# Reworking a minibinder's interface with collagen X

The target is the C1q domain of the bovine collagen alpha-1(X) chain.

Target sequence: TGMPVSAFTVILSKAYPAIGTPIPFDKILYNKQQHYDPRTGIFTCKIPGIYYFSYHIHVKGTHAWVGLYKNGTPVMYTYDEYIKGYLDQASGSAVIDLTENDQVWLQLPNAGSNGLYSPEYVHSSFSGFLVAPM

Starting minibinder, 80 residues: QRRLTASQQELAAMRAELNKLLAAGMSSVIFNVRHRGGPVETLYVEPADAMRVLDQAGEDETLGEFLERLAEVVRRKRRQ

Predicted structure:
Amino acid sequence: TGMPVSAFTVILSKAYPAIGTPIPFDKILYNKQQHYDPRTGIFTCKIPGIYYFSYHIHVKGTHAWVGLYKNGTPVMYTYDEYIKGYLDQASGSAVIDLTENDQVWLQLPNAGSNGLYSPEYVHSSFSGFLVAPM
Amino acid sequence: QRRLTASQQELAAMRAELNKLLAAGMSSVIFNVRHRGGPVETLYVEPADAMRVLDQAGEDETLGEFLERLAEVVRRKRRQ
């Protein structure tokens, strides 16, 4: 069709990424248009429109507090209170209007709740795609 | 020159996040919260309300306890 495409699904290969900066989901399941940068952890909008984003994180070792940011402004937070001896999963999703060069990423605000777990066979993931161009 | 406790550092981070929302003029933000043994609760939070709840935090209040208090405030507003 003539419909433009912007989509990615990326996974995190190493647990407990740095706080205070975009989380670089470094393994690519899909990133054909390369609008997501796995080195920086930042999705950059190239096609203005309506986007859907989702993330699924595993939680182990301590609590997890993760934020979804648009241009540094939080849109949504997910918090999971960890229970010792368990492997938890937490998630969030949002529909966001984007204009060209808007940036979207996931970030851990604080070390106290940095229990984002992602071993090789139980990956935390981040996805997004263009629903409709403007 | 005292160090902040882990709980104090975490609530300071929450304050910094709420300040970002207020500076951006955001009327709401979403929190997806799961406490021990409970279901996920989705809270639609006005940043100013969250800041007022945070201003009342006890010295050793944890992020989890703060979020529990915030949830109660949000629930009460929905009942009105």

However plausible they look, the structures and binding effects described here are computed predictions, and none has been measured.

## The face of the first helix

The first step, E17M+I30K, scores far below the starting design, which remains the incumbent. In that design, E17 on the binder's first helix lies against the target's W65, Y69, Y77 and P109 and hydrogen bonds to the tyrosines. I30, on the binder's first strand, rests on target M76 and pairs its backbone with target Y77.

After the swaps, the binder cannot be placed reliably on the target. Methionine cannot reproduce a carboxylate's hydrogen bonds, and lysine brings a charge to a greasy contact, so either could be responsible.

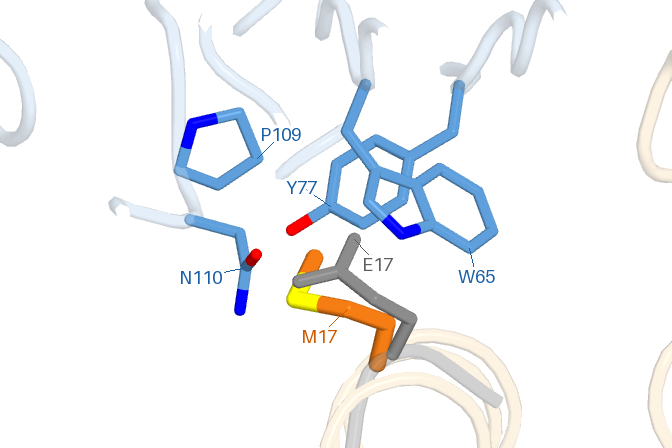
E17M, with the old binder overlaid on the new pose, the old side chain in gray, the new one in orange and target W65, Y77, P109 and N110 in blue. Only one of the repeated predictions is pictured each time, with dashes for its possible hydrogen bonds; the text follows the consensus of the predictions, so the two can differ.

With E17W+F31M, predicted affinity falls steeply, and the pair is discarded. Again there is no trustworthy pose. Tryptophan puts a bulky ring where the glutamate bonded to the target's tyrosines, while methionine replaces the strand's aromatic contact with target Y77. Both steps so far remove E17, which suggests that it matters, although neither changes it alone.

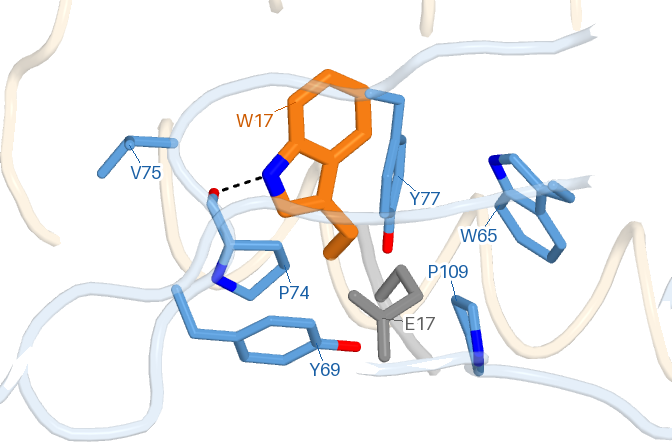
E17W among target W65, Y69, P74, V75, Y77 and P109.

E10H, earlier in the same helix, is predicted to be deleterious and is not kept. The glutamate sits against target N110 and G112 and hydrogen bonds to S113, including its backbone. Histidine still touches G112 and bonds to N110 instead, apparently a poor exchange. Farther away, binder R36 gains a hydrogen bond to the backbone of target Y82, and binder H35 loses its bond to target E81.

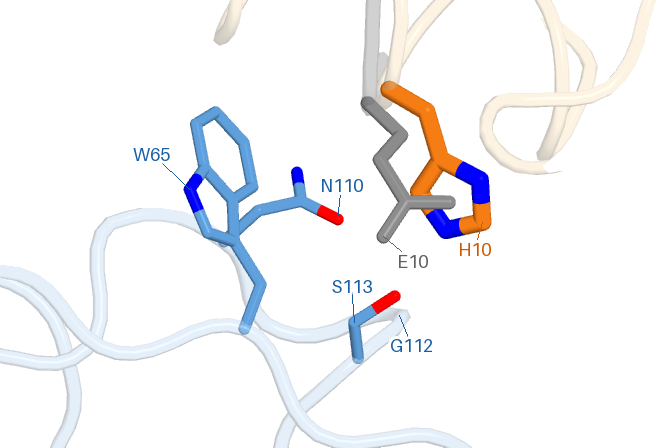
E10H beside target W65, N110, G112 and S113.

At the same position, E10L scores far below the starting design and is also dropped. Leucine keeps the contact with target N110 and G112, but its side chain cannot hydrogen bond to S113. A sizeable hydrophobic group probably suits this polar loop badly. The salt bridge from binder R34 to target D80 also disappears, as does the bond from binder H35 to target E81, so the cost may not all be local.

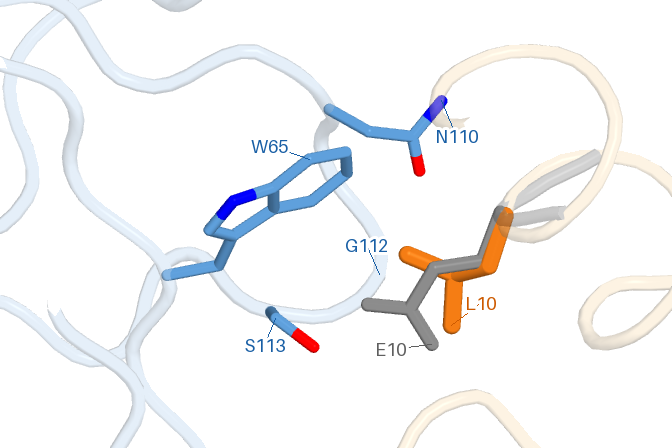
E10L with target W65, N110, G112 and S113.

Next comes E10A+K20I, and predicted affinity rises, making this the new incumbent. Alanine gives up the bonds to target S113 and only grazes W65 and N110, so the design can do without those bonds. Farther along the helix, isoleucine takes over the lysine's contact with target P74.

A branched hydrocarbon may be a better partner for the proline ring, and alanine may be small enough to avoid whatever penalizes histidine and leucine at position 10. Because the swaps arrive together, neither can claim the gain.

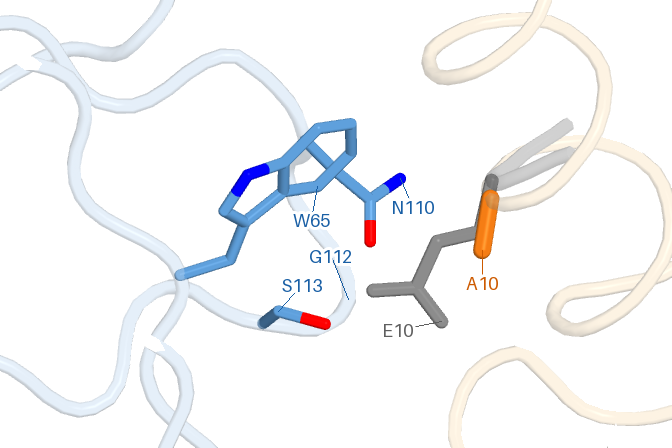
E10A near target W65, N110, G112 and S113.

## The strand and the helices around it

I30L is predicted to be neutral, and the incumbent keeps its isoleucine. Leucine makes the same contact with target M76 and the same backbone bond to Y77, as one might expect of so similar a side chain. Binder R34 trades its contact with target D80 for a bond to the backbone of target Q89, and binder H35 loses its bond to target E81, with no evident net effect.

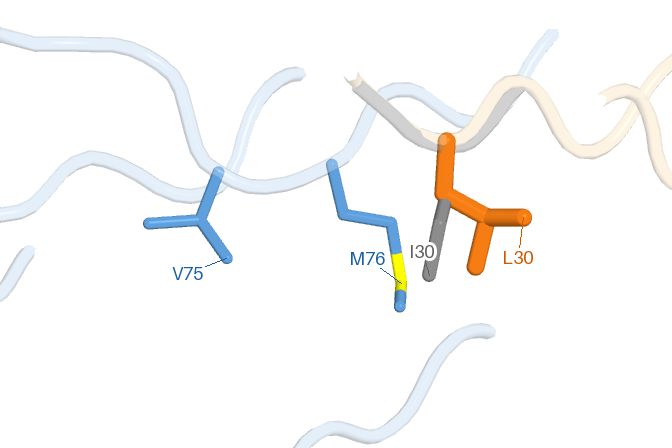
I30L next to target V75 and M76.

Predicted affinity is lower with M14G, so the methionine stays. From the first helix, M14 leans on the indole ring of target W65, which glycine hardly reaches. The lost hydrophobic contact is a likely cause, and glycine's flexibility may also destabilize the helix. The bond from binder H35 to target E81 goes too, but that also happened in the neutral step just before.

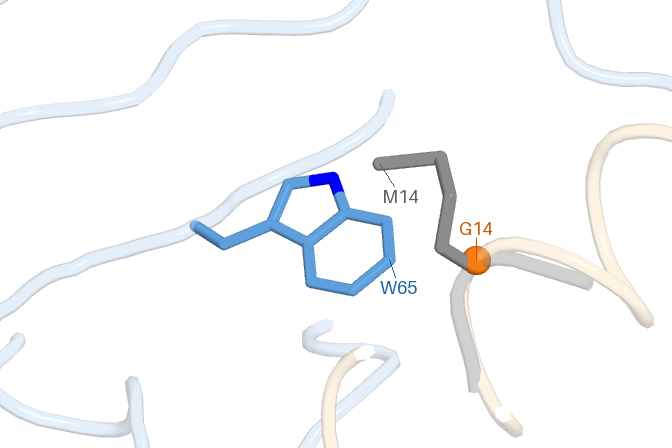
M14G opposite target W65.

The helix swaps I20H+L21M score below the incumbent and are set aside. Both old side chains lie against target P74. Histidine leaves that proline to touch target T73, hydrogen bonding to it and to the backbone of G72, while methionine stays on P74 and also reaches target Y77. Binder R34 again exchanges target D80 for Q89.

New hydrogen bonds need not pay for lost nonpolar contact, since polar groups must shed water to form them. That may be the trouble here, though the more flexible methionine could share the blame.

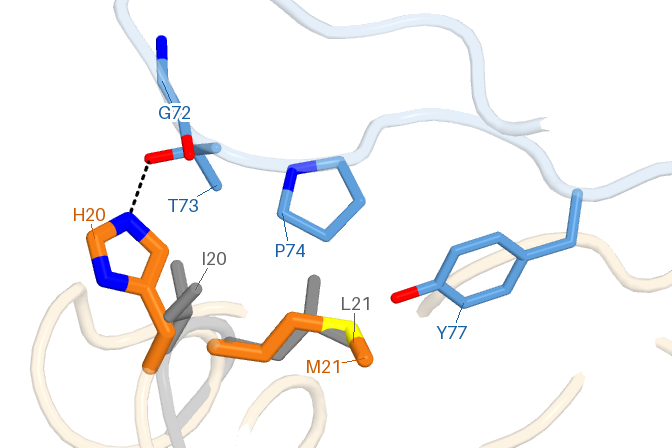
I20H+L21M with target G72, T73, P74 and Y77.

I30M+L63F leaves predicted affinity about where it was, and the incumbent stands. Methionine preserves the strand's contacts with target M76 and Y77. On the binder's third helix, phenylalanine meets target W65 and Y79 just as leucine did. Binder M14 picks up target Y77, and binder H35 loses its bond to target E81. Both sites seem to accept another hydrophobic residue, unless opposing effects cancel.

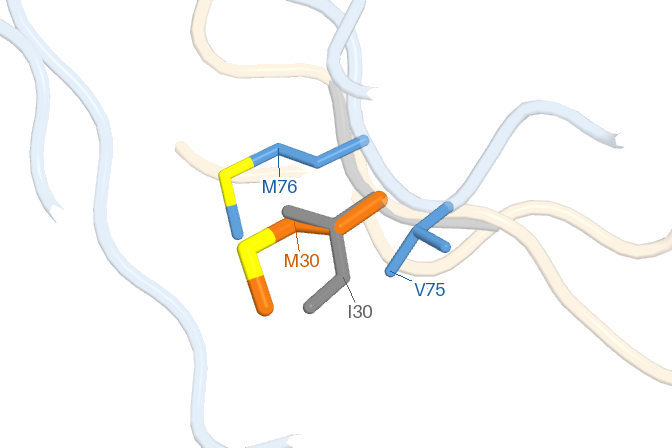
I30M alongside target V75 and M76.

With I30P, predicted affinity is slightly higher, and the proline joins the incumbent. It still rests on target M76, and the backbone bond to Y77 survives, presumably through the carbonyl, since proline has no amide hydrogen to donate. The only added contact is between binder A24 and target T73. The local contacts do not explain the small gain; the ring may help hold the backbone in a suitable shape.

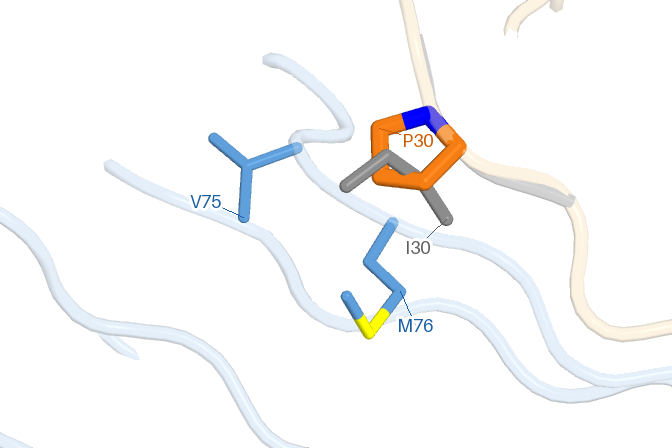
I30P beside target V75 and M76.

## Alanines along the first helix

A13F+A24H is predicted to be deleterious, so both alanines remain. A13 fits against target W65 and N110, and phenylalanine extends that contact to P109. Histidine keeps position 24 on target T73 and adds a hydrogen bond to it.

Elsewhere, binder M26 gains target V75, and binder F31 and L67 gain target W65. However, binder E17 no longer lies against target W65 and Y69, and binder R34 loses target D80. One reading is that the large ring crowds E17, a helical turn away, although the histidine's part cannot be separated out.

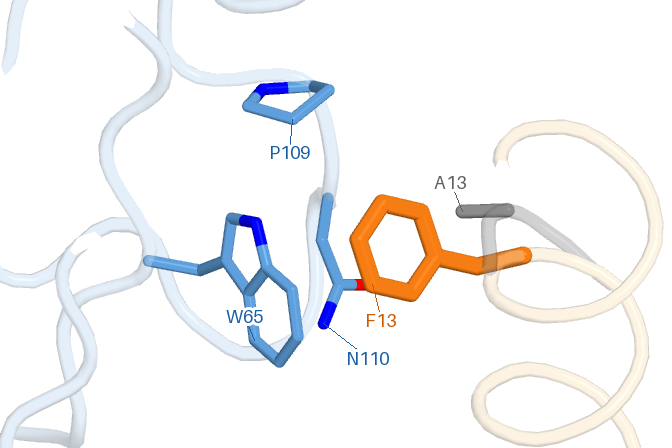
A13F with target W65, P109 and N110.

For A10Q+L21F, predicted affinity falls sharply, and the incumbent is unchanged. Beforehand, A10 only brushes target W65 and N110, while L21 sits on target P74. Afterward, the pose is too uncertain for contacts to explain the result. Both swaps add bulk to the same helix, and either might stop it from seating.

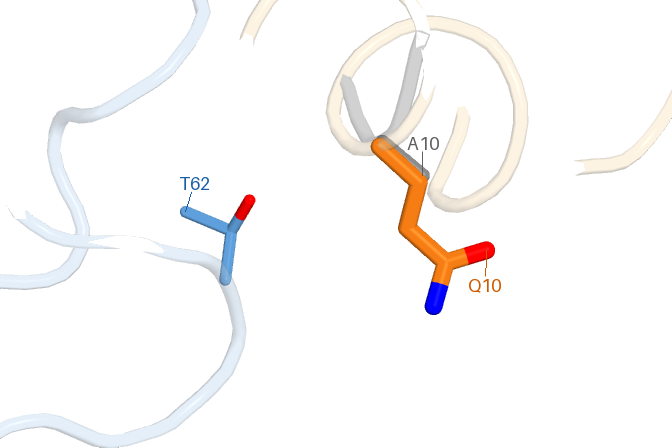
A10Q, with the old binder superimposed on the new pose and target T62 drawn.

## The loop after the strand

R36H scores about level with the incumbent and is not adopted. Like arginine, histidine lies against target E81 and I83, and the backbone hydrogen bond to E81 persists. Contacts from binder A24 to target T73 and from binder R34 to target D80 drop out. Despite the nearby glutamate, arginine's positive charge appears dispensable here.

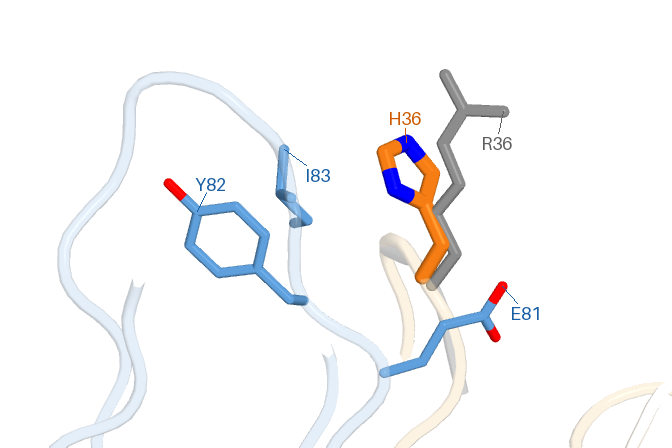
R36H near target E81, Y82 and I83.

Predicted affinity rises slightly with R2P+H35L, and both swaps enter the incumbent. Binder H35 by now has only a glancing contact with target E81, whereas leucine settles against target Y79, a reasonable match of aliphatic side chain and aromatic ring. Position 2, in a loop near the binder's N terminus, has no lasting target contact before or after, and binder A24 loses target T73. The leucine is the more visible explanation, but an indirect effect of the proline cannot be excluded.

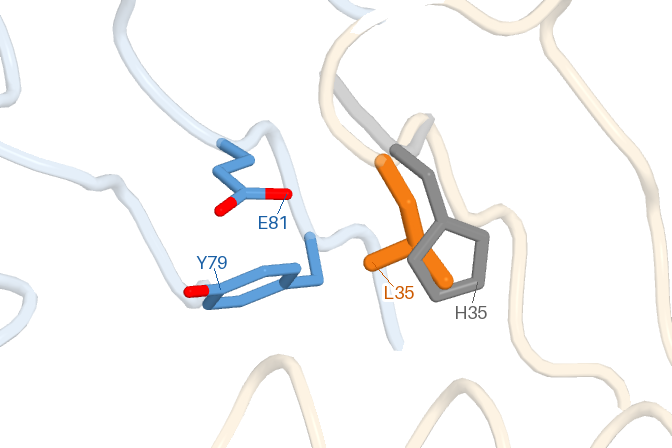
H35L with target Y79 and E81.

## The interface as a whole

The best design overall carries R2P+E10A+K20I+I30P+H35L. It scores far above the starting design, and its interface is predicted with confidence.

Final sequence: QPRLTASQQALAAMRAELNILLAAGMSSVPFNVRLRGGPVETLYVEPADAMRVLDQAGEDETLGEFLERLAEVVRRKRRQ

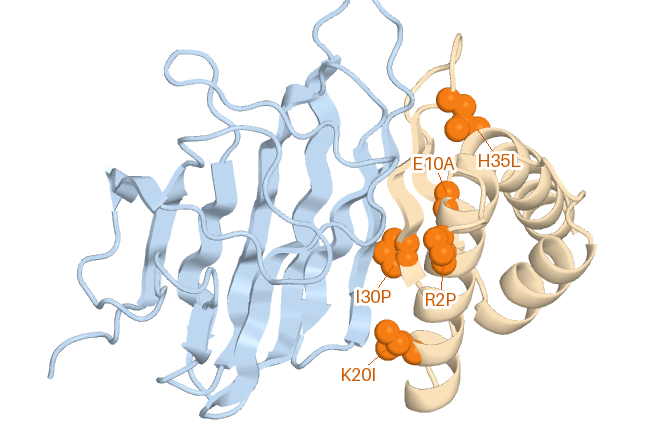
The final complex, with the target in pale blue, the binder in pale orange and the side chains that differ from the start as orange spheres.

The predictions favor a binder that combines backbone pairing with hydrophobic cover. Binder P30, N32 and R34 pair along target Y77, Y79 and E81, and N32 also bonds to target T78. Around them, binder V29 and F31 cover target Y77, while L35, L63 and L67 gather on target Y79. Position 30 accepts several nonpolar residues, with proline slightly ahead, and position 36 takes histidine as readily as arginine.

On the first helix, the favored pattern is a glutamate at 17 to bond with target Y69 and Y77, a methionine at 14 against target W65, and aliphatic residues at 20 and 21 over target P74, with small residues at 10, 13 and 24. Much of this rests on paired swaps, so the individual preferences are tentative. The predictions argue against replacing E17, putting glycine at 14, using leucine or histidine at 10, or adding large rings to this helix simply to make more contact.